Engineer: The target is a Myb-like domain-containing protein from Natranaerobiales, possibly just one domain of it.

Target sequence: MAKKWTNKEIQLLKKMYPHEDRKTLEQTFNRSMAAVTFKANSLNLKRQKYWTKKEEELLKKYYPKLSDSELSNLLDRSIASIRNKASRLSLRKENKNSSSKPWTQEEIKTLKKIYPKTNKNQLEERFQRSMNAIRNKAFQLNLKRKPNKKGPD

Starting binder sequence: SDDGLTPEEREEAKRLVRAALARAADLIIDKGVPIEDAYDAFNFILRYLKRKGIGLSKRVLRRAFKDVMAEWGLEEEYDAGMIKYDALN

This is the structural model for those sequences.
Amino acid sequence: MAKKWTNKEIQLLKKMYPHEDRKTLEQTFNRSMAAVTFKANSLNLKRQKYWTKKEEELLKKYYPKLSDSELSNLLDRSIASIRNKASRLSLRKENKNSSSKPWTQEEIKTLKKIYPKTNKNQLEERFQRSMNAIRNKAFQLNLKRKPNKKGPD
Amino acid sequence: SDDGLTPEEREEAKRLVRAALARAADLIIDKGVPIEDAYDAFNFILRYLKRKGIGLSKRVLRRAFKDVMAEWGLEEEYDAGMIKYDALN
């Protein structure tokens, strides 16, 4: 078997590895699945875990009611995967749950530390709150964003 | 080449390492387990084999690991330290 990975193989792996099932990958690369898997991980590629019908039904039922962290534990999926799937299904949180949750002292301490320099996506993920809720609390605490001409917000 | 092992002994060491890595890969490819957790499974298997007194030294297992990485086209990644394996350190 060819031991070295060609550039053509690497590009094909980048395209296929996140989505394709085991059999398709085996047929495409003519390499052991262990070799394919560890090569993909050396390239920092991740498997996209496919959503089953049951998982989608649970997400639809609980997305409005539970936090992204609670959903992550319920479904054993990353918060990013949950948010992406919820977006594709046009799901929304109940607005009151986000804005009405009390801020803990630990959350306030962390917000004071990281708010000026941390981008929107990271703030939302860290606190599991909408950016509107985070901005409102930061305003209450008199926190400011540091200027950044290409800021991700 | 010749580390004092017969060809049969060298192939057995590679077989054990290959099997442990394949189990770790199954967790990643089929179940989406993070690679760090899959390496924990691999390291557990190697520690178990050493405790069972199978007679494979760290040196033998390290060589077998490198040989398997070369076999899979990952020697450069291995030499660069991009593939971690605590049980053989």

Every structure and outcome here is a computed prediction, with no binding measurements behind it.

In the first trial, would changing the binder's glycine 55 to asparagine hurt its grip?

Analyst: No, it is predicted to improve it, and Asn55 carries forward. Neither residue makes steady target contact from this loop, and the binder's Tyr39 stops packing against the target's Phe38, so the contacts don't explain the gain.

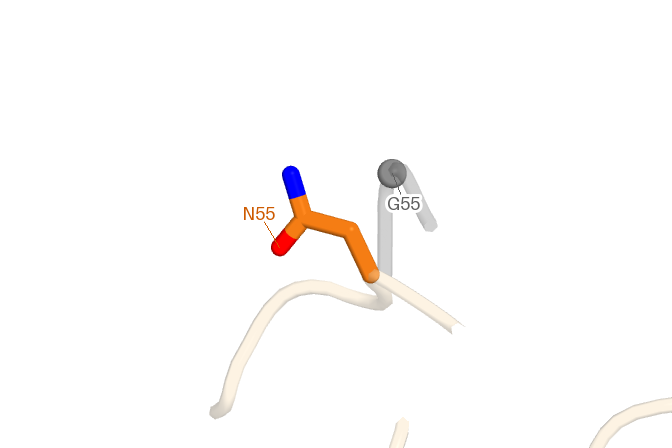
Glycine 55 to asparagine, with no target residue near enough to draw; close-ups show old side chains in gray, new ones in orange and target residues in blue. These views use one predicted model apiece and draw its polar contacts as dashes; the discussion ignores those that don't recur across predictions.

Engineer: Say we change glutamate 71 to tyrosine. Gain, loss or no real change?

Analyst: A large predicted loss. Glu71, in the binder's third helix, only grazes the target's Met1, Ala2 and Lys3, yet the variant has no reliable docked position. An acid may suit this lysine-rich end of the target better than a bulky ring.

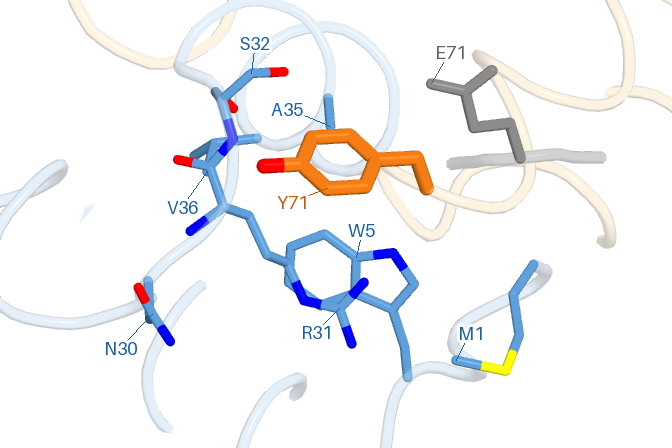
Glutamate 71 to tyrosine, overlaid on the earlier pose near the target's Met1, Trp5 and Arg31.

Engineer: How do isoleucine 35 to glutamate and alanine 41 to arginine together compare with the best design so far?

Analyst: They probably match it, and neither is kept. The binder's loop residue Ile35 brushes the target's Asn41 and Lys46, whereas Glu35 forms a salt bridge with Lys46 and a hydrogen bond to Tyr17. The binder's Arg41 makes no steady contact. New polar bonds may only repay the cost of shedding water.

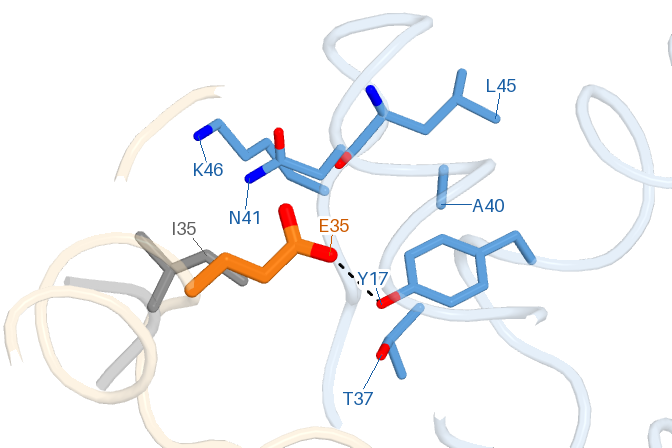
Isoleucine 35 to glutamate, with the target's Tyr17, Asn41 and Lys46.

Engineer: Does aspartate 30 to threonine, with alanine 41 to methionine, raise binding?

Analyst: It doesn't; predicted binding falls sharply, with no dependable pose. The binder's Asp30, in the first helix, has a salt bridge to the target's Arg22 that threonine cannot make. Methionine adds bulk where the binder's Ala41 skims the target's Phe38. Either could be responsible.

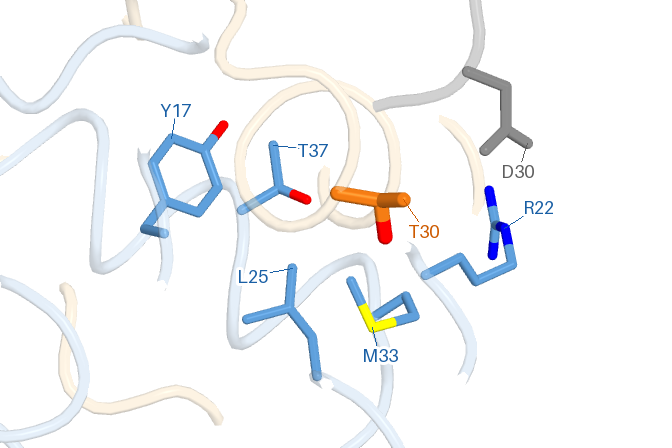
Aspartate 30 to threonine, overlaid on the earlier pose near the target's Tyr17, Arg22 and Met33.

Engineer: How would you describe the impact of proline 34 to isoleucine?

Analyst: Positive, most likely, and Ile34 joins Asn55 in the best design so far. Neither side chain at this binder loop position holds a target contact. Elsewhere, the binder's Glu77 gains a hydrogen bond to the target's Ser42, while its Ile29 leaves the target's Tyr17. Removing proline's backbone constraint may let the loop settle differently.

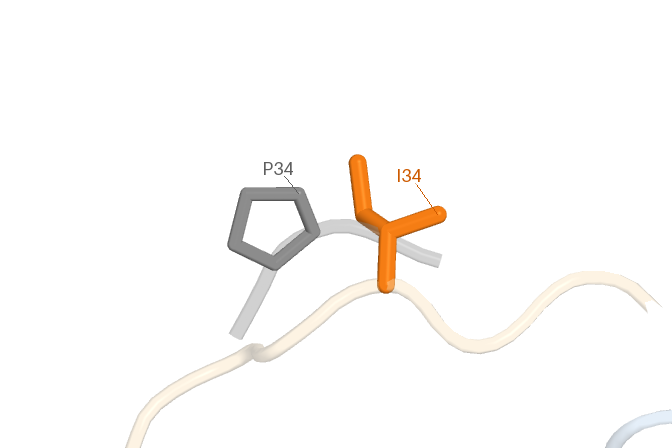
Proline 34 to isoleucine, with no target residue near enough to draw.

Engineer: Would arginine 59 to lysine weaken the binder's hold?

Analyst: No, predicted binding holds steady, and Arg59 stays. The replacement keeps a positive charge in the binder's third helix, and neither residue engages the target.

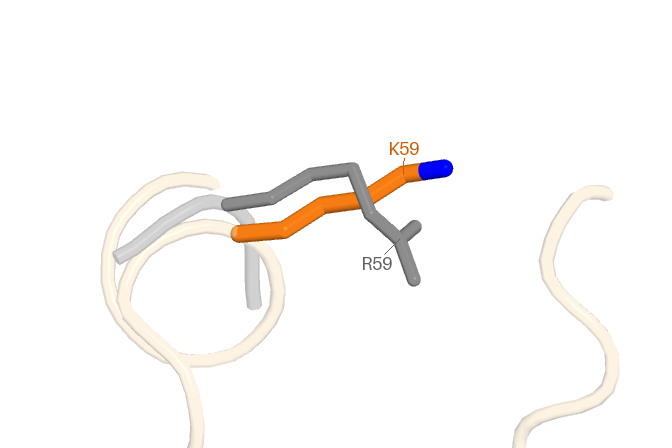
Arginine 59 to lysine, with no target residue within drawing range.

Engineer: Suppose we combine asparagine 43 to aspartate with glycine 81 to valine. Gain, loss or neither?

Analyst: A predicted gain, and both carry forward. Neither position, in the binder's second helix and final loop respectively, has steady target contact before or after. But the binder's Ile35 and Trp72 now pack against the target's Phe38, and its Tyr78 hydrogen-bonds to that residue's backbone, although the bond from Glu77 to the target's Ser42 goes. Closer packing around Phe38 may explain the gain, but neither replacement can be credited alone.

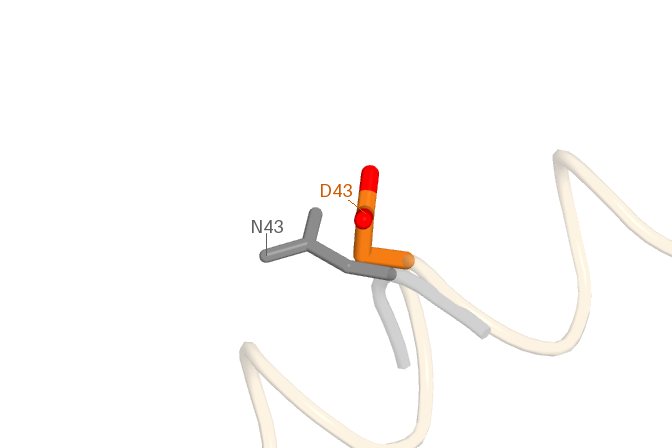
Asparagine 43 to aspartate, with no target residue close enough to show.

Engineer: Evaluate isoleucine 29 to valine plus glutamate 71 to leucine against the best design so far.

Analyst: It probably underperforms by a wide margin. The binder's Ile29, in the first helix, rests against the target's Thr37 and Arg47, which the shorter valine hardly reaches. Leu71 drops a negative charge beside the target's Lys3, and the binder's Trp72 loses the target's Phe38. The two effects can't be separated.

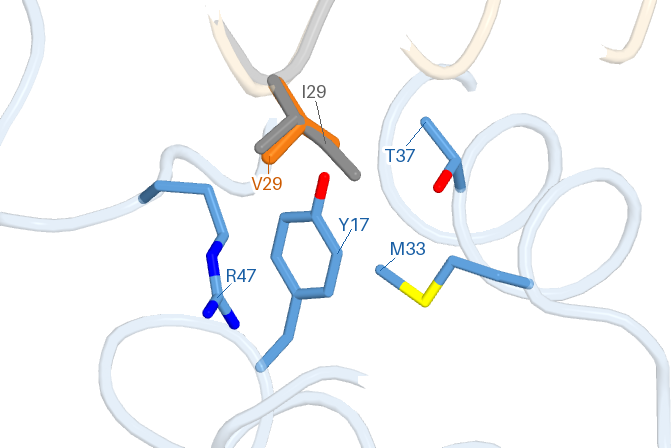
Isoleucine 29 to valine, with the target's Tyr17, Met33, Thr37 and Arg47.

Engineer: Say whether glutamate 76 to leucine, with tyrosine 78 to leucine, raises binding.

Analyst: It doesn't; predicted binding is far lower. In the binder's final loop, Tyr78 lies against the target's Phe38 and Ser42 and hydrogen-bonds to Asn41 and the Phe38 backbone. Leucine, lacking both ring and hydroxyl, keeps none of this. Position 76 has no steady contact either way, so losing the tyrosine is the likelier cause, though it isn't isolated.

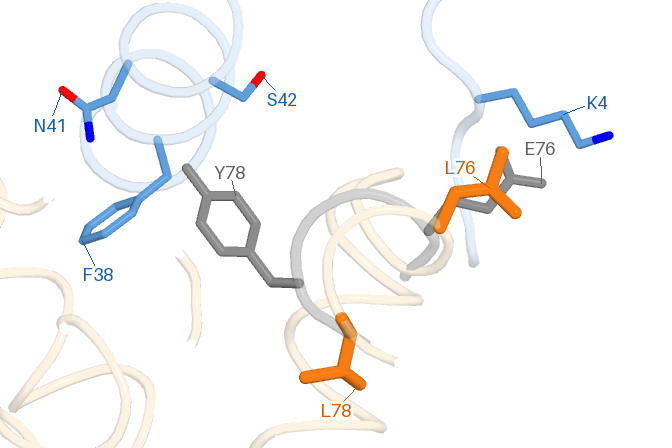
Tyrosine 78 to leucine and glutamate 76 to leucine, with the target's Lys4, Phe38, Asn41 and Ser42.

Engineer: What is the impact of aspartate 26 to threonine?

Analyst: Strongly negative, most likely. Asp26, in the binder's first helix, forms a salt bridge with the target's Arg22, while neutral threonine makes no lasting contact. The binder's Trp72 also slips off the target's Phe38. As this replacement comes alone, it suggests that the charge pair helps position the whole binder.

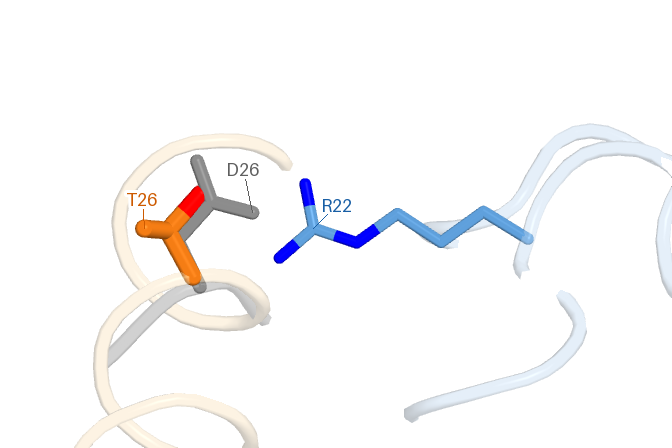
Aspartate 26 to threonine, with the target's Arg22.

Engineer: Would tryptophan 72 to tyrosine hurt the grip?

Analyst: Yes, it is expected to weaken it. Trp72, in the binder's third helix, covers the target's Ala34, Ala35 and Phe38, with backbone hydrogen bonds to Trp5 and Arg31. Tyrosine keeps the alanines and Trp5 but loses Phe38 and Arg31. The binder's Ala25 and Ile35 also leave Phe38. The smaller ring seems unable to span this patch.

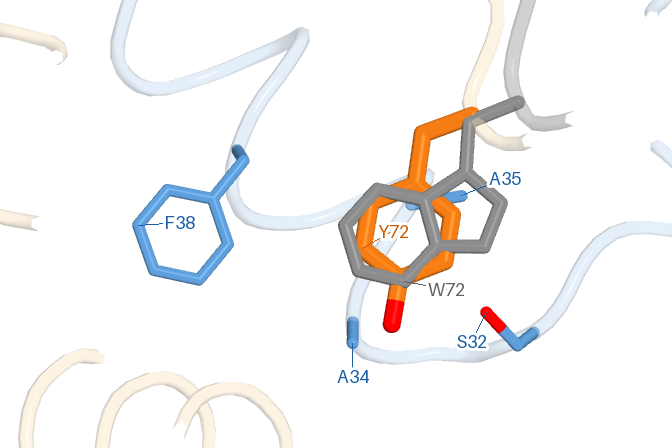
Tryptophan 72 to tyrosine, with the target's Ser32, Ala34, Ala35 and Phe38.

Engineer: Say we change leucine 74 to proline. Gain, loss or no real change?

Analyst: A heavy predicted loss. The binder's Leu74 reaches from a loop to the target's Phe38 and Lys39, and with proline no trustworthy complex emerges. Proline has less reach and restricts the backbone, so it may spoil both the packing and the loop's shape.

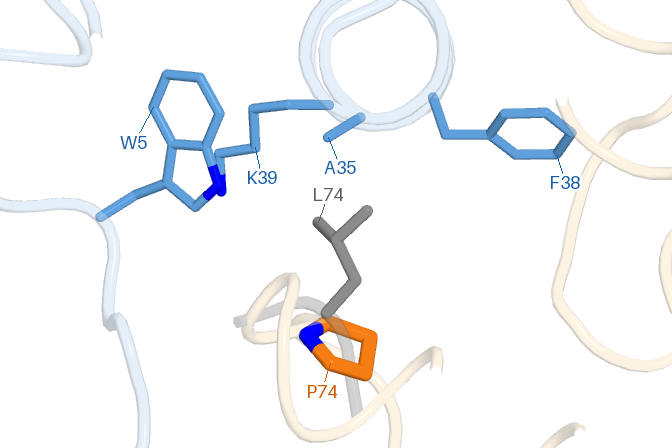
Leucine 74 to proline, overlaid on the earlier pose with the target's Trp5, Ala35, Phe38 and Lys39.

Engineer: How does leucine 21 to proline, with alanine 70 to glycine, compare with the best design so far?

Analyst: It probably falls far short, and its placement on the target is uncertain. The binder's Leu21 sits against the target's Phe38, while its Ala70 only brushes the target's Ala2 and Lys3. Both lie in helices, which proline and glycine tend to destabilize, so either replacement could undermine the fold.

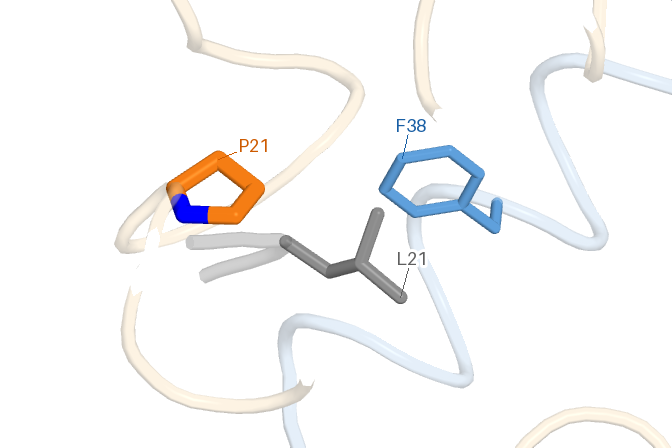
Leucine 21 to proline, overlaid on the earlier pose with the target's Phe38.

Engineer: Does isoleucine 28 to methionine, with glutamate 71 to arginine, raise binding?

Analyst: It doesn't; predicted binding drops steeply, leaving no convincing pose. Ile28, in the binder's first helix, fits against the target's Thr37, Phe38 and Asn41, where flexible methionine may sit less snugly. Arg71 puts a positive charge near the target's Lys3. Every variant lacking Glu71 fares badly, though only the tyrosine comes alone.

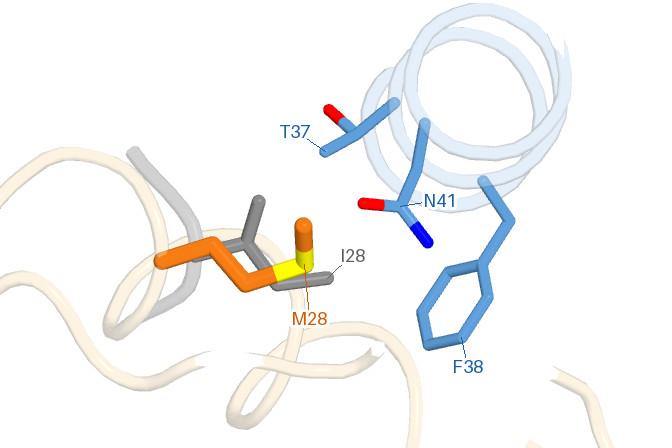
Isoleucine 28 to methionine, overlaid on the earlier pose with the target's Thr37, Phe38 and Asn41.

Engineer: How would you describe alanine 24 to phenylalanine together with isoleucine 29 to glutamate?

Analyst: Very negative, most likely. The binder's Phe24 touches the target's Phe38, as alanine does, and Glu29 gains a salt bridge to the target's Arg47 while losing Thr37. But the pose shifts, and the binder's Ala25, Ile28 and Ile35 all leave Phe38. The larger ring may crowd them out, or glutamate may pull the helix aside.

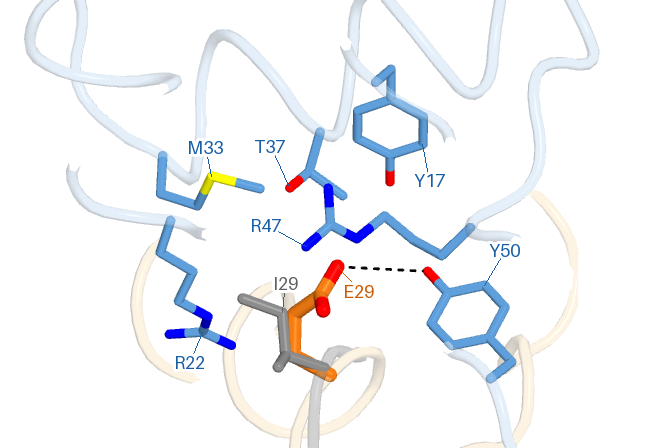
Isoleucine 29 to glutamate, with the target's Tyr17, Met33, Thr37 and Arg47.

Engineer: Would changing isoleucine 34 back to proline hurt the grip?

Analyst: Yes, predicted binding weakens greatly. Position 34 still makes no steady contact, but the binder's Ala25, Ile28 and neighboring Ile35 lose the target's Phe38. Polar bonds regained with the target's Arg22 and Ser42 apparently don't compensate. This fits the idea that the loop's shape governs the packing nearby.

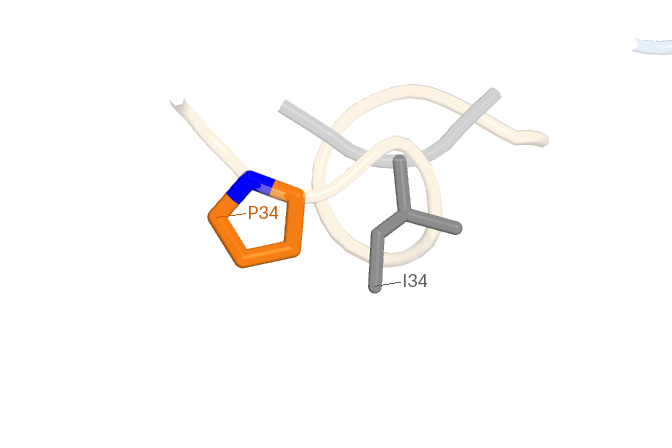
Isoleucine 34 to proline, with no target residue near enough to draw.

Engineer: Suppose we pair isoleucine 29 to leucine with alanine 41 to glycine. Gain, loss or neither?

Analyst: A large predicted loss. The binder's Leu29 keeps the target's Arg47 but trades Thr37 for Tyr17 and Met33. Gly41 gives up a light touch on the target's Phe38 and may loosen the second helix. The binder's Ile28 and Ile35 also lose Phe38. Either replacement could cause this.

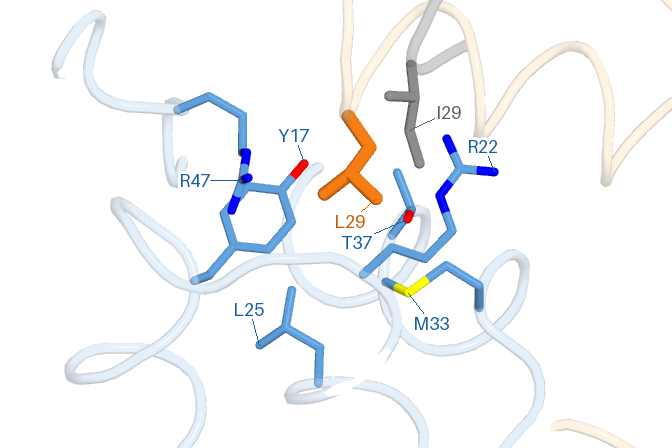
Isoleucine 29 to leucine, with the target's Tyr17, Met33, Thr37 and Arg47.

Engineer: Which design is best overall, and what does this target want?

Analyst: The best carries proline 34 to isoleucine, asparagine 43 to aspartate, glycine 55 to asparagine and glycine 81 to valine. It is predicted to bind far better than the start, with a confidently modelled interface, although none of these residues steadily touches the target.

Final binder sequence: SDDGLTPEEREEAKRLVRAALARAADLIIDKGVIIEDAYDAFDFILRYLKRKGINLSKRVLRRAFKDVMAEWGLEEEYDAVMIKYDALN

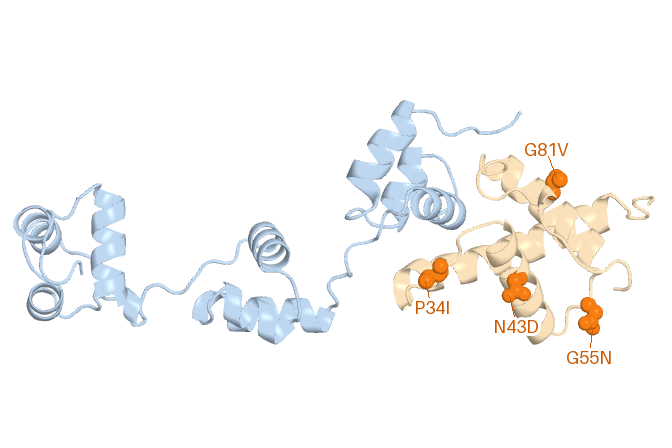
The final complex, with the target in pale blue, the binder in pale orange and side chains that differ from the start as orange spheres.

Analyst: The predictions favor enclosing the target's Phe38 in hydrophobic side chains. On the binder, that means Leu21, Ile28, Ile35 and Leu74, small alanines at 24 and 25, tryptophan's broad ring at 72, and tyrosine at 78 for both packing and hydrogen bonds. Ile29 extends the patch to the target's Thr37 and Arg47.

Around that core, they favor acids facing the target's basic residues: Asp26 at Arg22, Glu77 at Lys39 and, less certainly, Glu71 near Lys3. They argue against proline at binder positions 34 and 74, probably against helix-breaking residues too, and against gaining a salt bridge at the expense of packing around the target's Phe38.